Antibody variants against the ParE protein

An aspartate sits at the end of a helix in our target, the plasmid stabilization system protein ParE from Alphaproteobacteria. Its negative charge stands out among hydrophobic and small polar neighbors, and this is the surface our antibody Fv faces. All structures and binding outcomes here are computed, not measured.

The target sequence: MRVAFSTEARRDLRYIAVFISADSLGAAFKLVGELETACLGLADHPQRYELVPGFEHLAYRRRPLGNYAIIYAVSDTILIVRVLHSAMDLSTALGD

The starting antibody: VH: QVQLVQSGAEVKKPGASVKVSCKAFGYTFTDYGIHWVRQAPGQGLEWVGWILPLFDFANYAQKFQGRVTMTRDTSISTAYMELSRLRSDDTAVYYCARGSDSPTALGIWGQGTMVTVSS VL: DIQMTQSPSSVSASVGDRVTIACRASESIRNQLNWYQQRPGKAPQLLIYAASNLESGVPSRFSGSGSGTDFTLTINSLQPEDFATYYCQQKYFGPATFGGGTKLEIK

Co-folded model of the target and the binder:
């Protein structure tokens, strides 16, 4: 099963890279690499993570990783919708 | 040895600007962010902002937005913080500090630069 | 922004005493809490990162604990060099913020 990234998810990953680079460039590469690996790993058993409450009609699921959450949807492909910090309010960040 | 060495004390009048330097030694300057933290006399620590030397990109605390500029010169491994339109309540020691591979900690600090703003 | 509240603002103690200093976050920061020591006239120094991990070279009489919103720094058997001001700091989300500090004074 193919994994694709939305424009917003790519922007999210760039923002995370910049933000963590304030600590160190090495830490930023490590974290973004881990997030990308976790996104691509959703090709295996993609429905193993819970649906996002309030967004079940979009079939959004949430995979946590560290301080971040991968928001994705499963259809004939896996779409990475967003990559968000766990402190963010999902209803605001995901909007309708 | 890893260290940050800052420029000397400054005395300024209200309305002027000050530019503090922070020279890095003992590591690859572009691998880590540089943070600026200030401390008014007898008071606590206040975060001012950070710069990413590799990308020449900075982020400032909202309180300082529009008055602070953070820059760097990678050829001499030096970061700068410039604060404009100085007021008496900007009197403080200004520290630079390096980020770390533990993304939540500031492990290396400069010695501090006293900036005094008085009429 | 995440606000950090330290208590007490000052504490008096004797060499050999055990002291605890509290730090509370306005919202959960998981374990993303650092402790710094600042001796008079010196730059801050990192003591503890990620709530409970001692920085290299920090004596074992220092310890940190807590998660979520409530954190403590404990100093067992105070030494003369431990009389300083202690700051907590969060870097979990948004602008990094420091607590107001706790001044530890000799009784």
């Amino acid at each position: 099963m193919r994994v694709a990234f939305s424009t917003e998810a790519r922007r999210d990953l760039r923002y995370i890279a910049v933000f963590i680079s304030a600590d160190s460039l090495g830490a930023a590469f490590k974290l973004v690499g881990e997030l990308e690996t976790a996104c691509l790993g959703l090709a295996d058993h993609p429905q193993r993570y819970e649906l996002v409450p309030g967004f079940e009609h979009l079939a959004y699921r949430r995979r946590p990783l560290g301080n971040y959450a991968i928001i994705y949807a499963v259809s004939d492909t896996i779409l990475i919708v967003r990559v968000l910090h766990s402190a963010m309010d999902l209803s605001t960040a995901l909007g309708d | 040895q890893v260290q940050l060495v800052q420029s000397g004390a400054e005395v300024k009048k209200p309305g002027a600007s000050v530019k503090v330097s922070c020279k890095a030694f003992g590591y690859t300057f572009t691998d880590y962010g540089i943070h600026w933290v200030r401390q008014a006399p007898g008071q606590g620590l206040e975060w001012v902002g950070w710069i990413l030397p590799l990308f020449d990109f900075a982020n400032y605390a909202q309180k300082f937005q529009g008055r602070v500029t953070m820059t760097r010169d990678t050829s001499i491994s030096t970061a700068y913080m410039e604060l404009s339109r100085l007021r008496s309540d900007d009197t403080a020691v200004y520290y630079c500090a390096r980020g770390s591979d533990s993304p939540t900690a500031l492990g290396i600090w400069g010695q501090g630069t006293m900036v005094t703003v008085s009429s | 922004d995440i606000q950090m509240t330290q208590s007490p603002s000052s504490v008096s103690a004797s060499v050999g005493d055990r002291v605890t200093i509290a730090c509370r976050a306005s919202e959960s920061i998981r374990n993303q809490l650092n402790w710094y020591q600042q001796r008079p006239g010196k730059a801050p120094q990192l003591l503890i990162y990620a709530a409970s991990n001692l920085e290299s070279g920090v004596p074992s009489r220092f310890s940190g604990s807590g998660s979520g919103t409530d954190f403590t720094l404990t100093i067992n058997s105070l030494q003369p060099e431990d009389f300083a001001t202690y700051y907590c700091q969060q870097k979990y989300f948004g602008p990094a913020t420091f607590g107001g500090g706790t001044k530890l004074e000799i009784k």

Numbering runs sequentially along each chain and follows no antibody scheme. The aspartate is target Asp23, which starts out in a salt bridge with light-chain Lys91. The heavy chain covers the target from Val18 to Leu25, while the light chain reaches a second patch around target Asn67 and His85. We compare each mutant with the best design so far, called the reference.

We begin with heavy-chain Leu52Val/Gly107Ser and light-chain Lys91Arg. This mutant is predicted to bind better and becomes the reference. The arginine keeps the salt bridge to target Asp23, adds a hydrogen bond to the backbone of Phe19, and lies against Phe19 and Ala22, plausibly thanks to its broader, donor-rich tip. In CDR-H2, the smaller valine still meets target Ser21 and Ala22 but gives up Val18, which heavy-chain Trp50 now touches. The backbone of heavy-chain Thr104 gains a hydrogen bond to target Asp23, while heavy-chain position 107 has no lasting contact before or after. The replacements arrive together, so none takes sole credit.

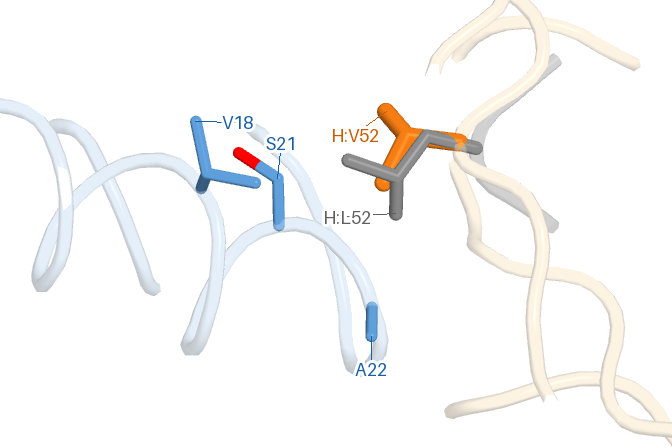
Heavy-chain Leu52Val, with the old side chain in gray, the new one in orange, and target Val18, Ser21 and Ala22 in blue. Only one of the repeated predictions is pictured each time, with dashes for its possible hydrogen bonds; the text goes by what most predictions agree on, which may be fewer bonds.

Light-chain Arg91Ile is predicted to bind far more weakly. The salt bridge to target Asp23 and the contacts with Phe19 and Ala22 disappear, and the antibody sits differently, with the isoleucine backbone bonded to that of target Gly26. A short, uncharged side chain presumably cannot partner the aspartate. We keep arginine.

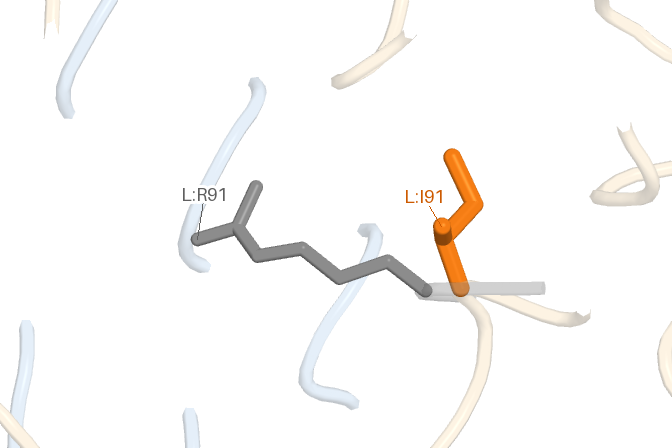
Light-chain Arg91Ile, with the old binder superimposed on the new pose.

With heavy-chain His35Leu, the antibody is predicted to bind worse. This CDR-H1 histidine forms a hydrogen bond to the backbone of target Ala22. Leucine has no polar group to offer and finds no lasting contact, and the binding pose changes. That suggests the histidine helps position the helix end, and it stays.

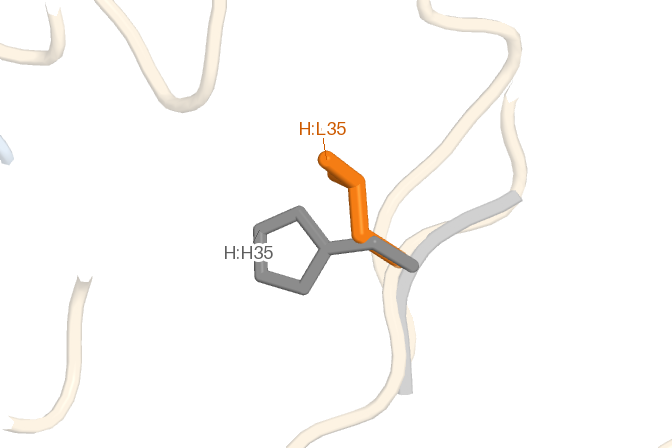
Heavy-chain His35Leu, with the old binder superimposed on the new pose.

Light-chain Phe93Gly is computed to be unfavorable. The CDR-L3 ring rests against target His85, Ala87 and Met88, and glycine holds none of them. Light-chain Arg30 picks up packing against target Asn67, as does light-chain Tyr92 against target Ala87, but this apparently cannot repay the lost hydrophobic surface. The reference stands.

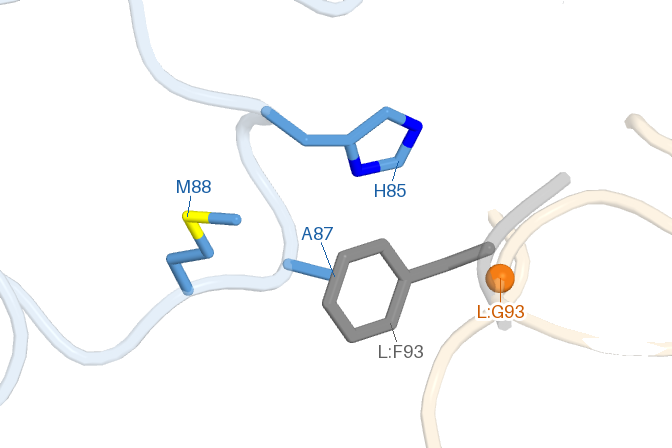
Light-chain Phe93Gly beside target His85, Ala87 and Met88.

Next door, light-chain Tyr92Asn is predicted to bind much worse. Tyrosine leans on target Asn67 and His85, and its backbone forms a hydrogen bond to His85. The mutant cannot be placed reliably on the target, so we can only infer that a small amide is a poor substitute for the broad ring. Tyrosine remains.

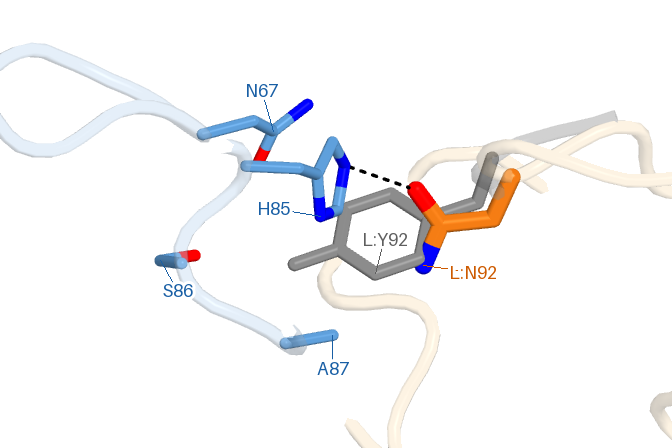
Light-chain Tyr92Asn with target Asn67, His85, Ser86 and Ala87.

Heavy-chain Tyr32Arg is predicted to bind more tightly, and we carry it forward. Both the old and the new CDR-H1 side chain press against target Ser24, so the contacts do not explain the gain. Extra positive charge near target Asp23 might help, although no salt bridge from this arginine appears.

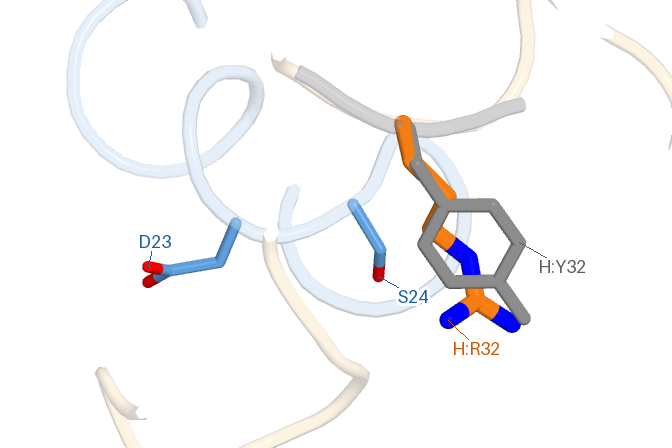
Heavy-chain Tyr32Arg with target Asp23 and Ser24.

Heavy-chain His35Asp is computed to be strongly unfavorable and is set aside. Where histidine bonds to the backbone of target Ala22, aspartate yields no dependable model of the complex. Since leucine also fares worse here, the position probably needs histidine's shape and its ability to donate a hydrogen bond, which neither replacement supplies.

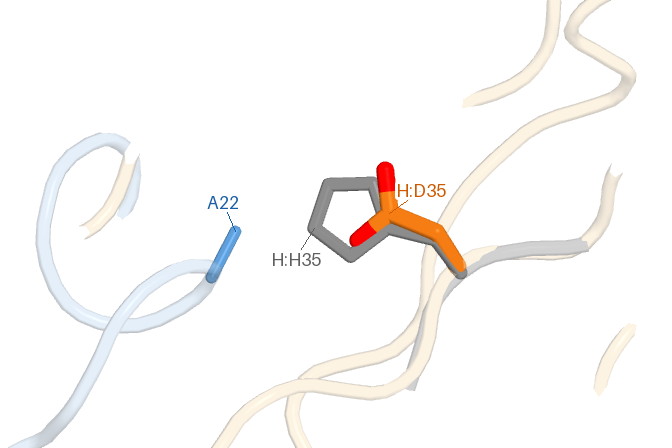
Heavy-chain His35Asp near target Ala22, with the mutant overlaid on the earlier pose.

Now take heavy-chain Leu54Arg/Asp101Asn with light-chain Arg91Tyr. The combination is predicted to bind far worse. In the reference, the leucine touches target Leu25, the aspartate forms a hydrogen bond to target Ser24, and the arginine engages target Phe19 and Asp23. The mutant's placement is too uncertain to read new contacts from it. Losing the salt bridge could hurt, as could putting a charge against a hydrophobic residue, but we cannot separate the effects. None of these replacements is kept.

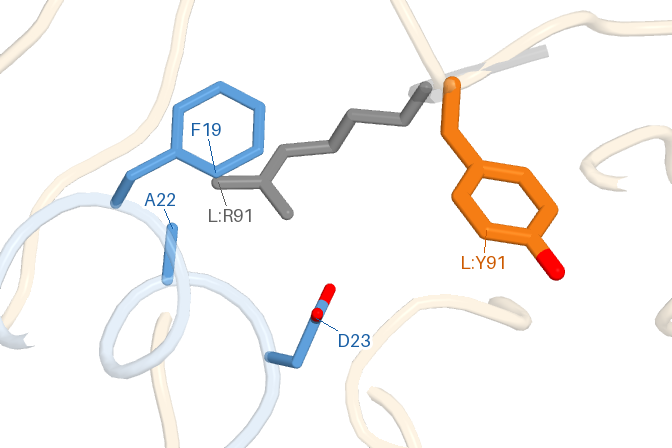
Light-chain Arg91Tyr overlaid on the earlier pose, with target Phe19, Ala22 and Asp23.

Heavy-chain Arg32Tyr/Asp101Gly with light-chain Arg91Lys is predicted to bind more weakly. Tyrosine still meets target Ser24, but glycine loses the hydrogen bond to that serine and only grazes it and Ala27. Lysine retains the salt bridge to target Asp23 while letting go of Phe19. Elsewhere, heavy-chain Trp50 shifts from target Val18 to Phe19, and light-chain Tyr92 gains target Ala87. The lost hydrogen bonds may contribute, though this mutant also undoes the favorable heavy-chain Tyr32Arg. We stay with the reference.

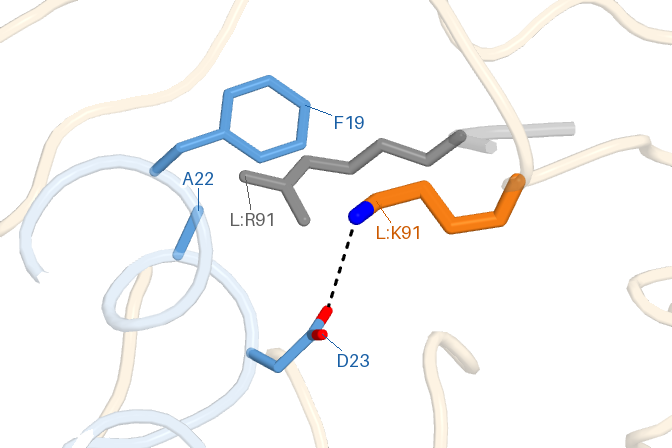
Light-chain Arg91Lys with target Phe19, Ala22 and Asp23.

On its own, light-chain Arg91Phe is computed to be highly unfavorable. No trustworthy pose emerges to replace arginine's hold on target Phe19 and Asp23. A phenyl ring can pack, but it offers neither charge nor a hydrogen-bond donor. Together with the isoleucine result, this suggests that hydrophobic bulk is not enough here, and arginine stays.

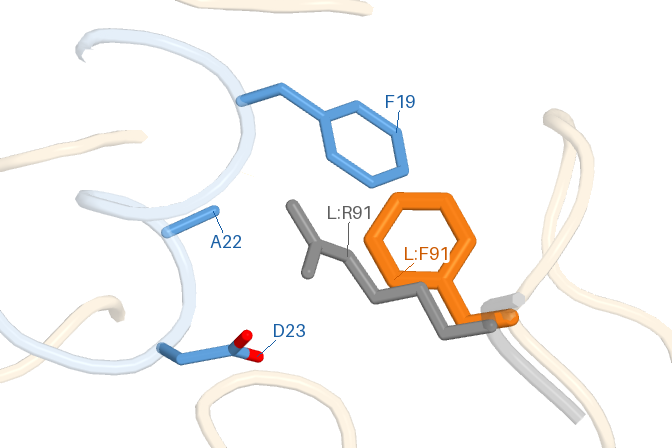
Light-chain Arg91Phe overlaid on the earlier pose, beside target Phe19, Ala22 and Asp23.

In CDR-H3, heavy-chain Thr104Gly is predicted to bind better, giving us a new reference. In the preceding one, threonine only brushes target Asp23, whereas glycine makes a hydrogen bond to it through the backbone. Threonine shows such a bond in an earlier model too, so glycine's flexibility may simply make that geometry easier to reach.

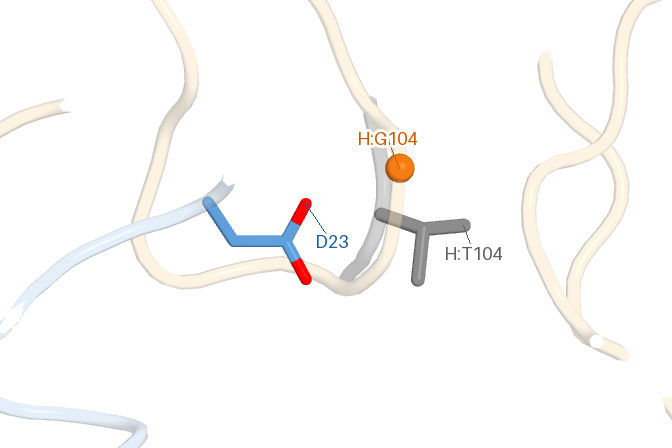
Heavy-chain Thr104Gly with target Asp23.

Light-chain Arg30Gly/Arg91Lys/Tyr92Phe is predicted to bind worse. Glycine gives up the hydrogen bonds to target Asn67, Ser86 and the Gly66 backbone, and just skims Ala87. Lysine touches target Phe19 but this time makes no salt bridge. Phenylalanine lies against target His85, Ala87 and Met88, without tyrosine's Asn67 contact or its backbone bond to His85.

The heavy chain adjusts as well: its Gly33 and His35 gain hydrogen bonds to target Asp23 as its Ser100 loses that link, and its Val52 trades target Ala22 for Leu25. Light-chain Phe93 also loses target Ala87. With so much rearranged, no single replacement can be blamed, and we keep none.

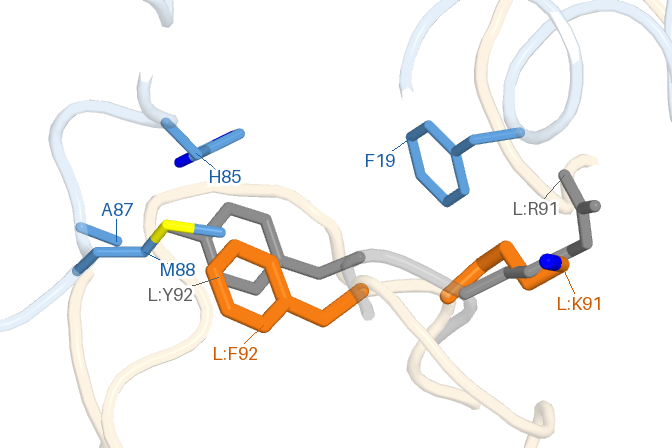
Light-chain Arg91Lys/Tyr92Phe with target Phe19, His85, Ala87 and Met88, the old binder superimposed on the new pose.

Heavy-chain Ser102His is predicted to bind about as well as the reference. Serine has only a glancing contact with target Asp23, and histidine has no persistent one, so this CDR-H3 side chain seems to contribute little. We retain serine.

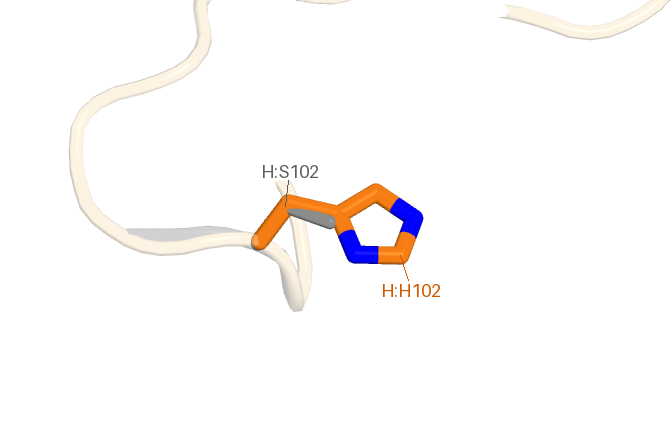
A close view of heavy-chain Ser102His.

For heavy-chain Val52Asn, the prediction is much weaker binding. Valine fits against target Ser21 and Ala22, and asparagine exchanges that packing for a hydrogen bond to Ser21. Leucine and valine both pack here, so a likely explanation is that burying a polar amide costs more than the new bond returns. Valine stays.

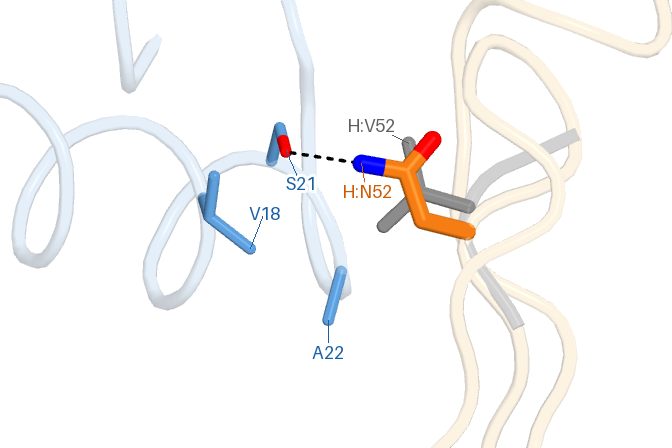
Heavy-chain Val52Asn with target Val18, Ser21 and Ala22.

Light-chain Gln32Ser is computed to be roughly neutral. The CDR-L1 glutamine forms a hydrogen bond to target Asn67, which the shorter serine hardly reaches. That bond appears dispensable, perhaps because light-chain Arg30 also engages the same asparagine. The reference is unchanged.

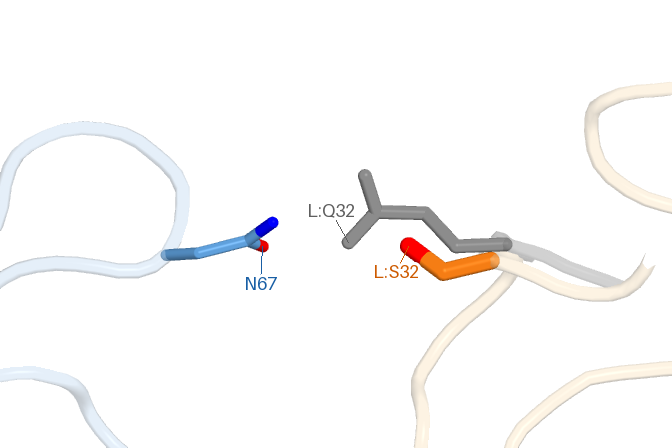
Light-chain Gln32Ser with target Asn67.

The best design overall carries heavy-chain Tyr32Arg/Leu52Val/Thr104Gly/Gly107Ser and light-chain Lys91Arg. It is predicted to bind far better than the starting antibody, and its interface is modelled with confidence.

Its sequence: VH: QVQLVQSGAEVKKPGASVKVSCKAFGYTFTDRGIHWVRQAPGQGLEWVGWIVPLFDFANYAQKFQGRVTMTRDTSISTAYMELSRLRSDDTAVYYCARGSDSPGALSIWGQGTMVTVSS VL: DIQMTQSPSSVSASVGDRVTIACRASESIRNQLNWYQQRPGKAPQLLIYAASNLESGVPSRFSGSGSGTDFTLTINSLQPEDFATYYCQQRYFGPATFGGGTKLEIK

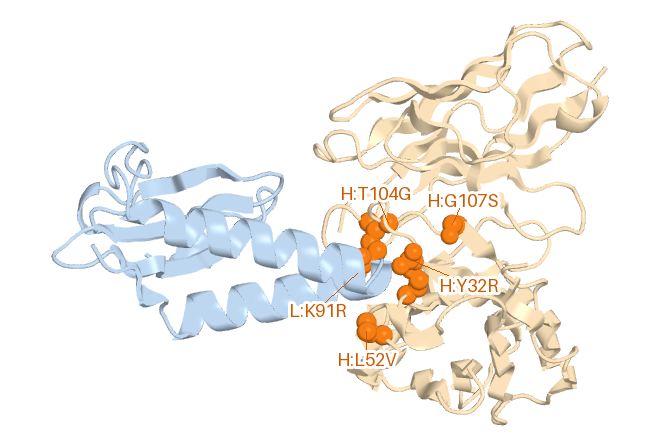
The whole final complex, with the target in pale blue, the binder in pale orange, and side chains that differ from the start as orange spheres.

So what does this target want from a binder? Around target Asp23, the predictions favor positive charge and well-placed hydrogen bonds. That means arginine at light-chain 91, reaching both the aspartate and target Phe19, and histidine at heavy-chain 35, holding the backbone of target Ala22. They also favor glycine at heavy-chain 104, whose backbone joins that of heavy-chain Ser100 in bonding to the aspartate, and arginine over tyrosine at heavy-chain 32.

On either side, the predictions favor snug packing: a compact nonpolar residue at heavy-chain 52, and aromatic rings at light-chain 92 and 93 against the target's His85 patch. Heavy-chain Trp50, Leu54, Phe55 and Phe57 cover target Val18 and Leu25, while heavy-chain Asp101 and light-chain Arg30 add hydrogen bonds, though none of these is tested alone. Heavy-chain 102 and light-chain 32 each tolerate the replacement tried. The changes to avoid, on these predictions, are a hydrophobic residue at light-chain 91, leucine or aspartate at heavy-chain 35, a polar amide at heavy-chain 52, and the loss of either ring at light-chain 92 and 93.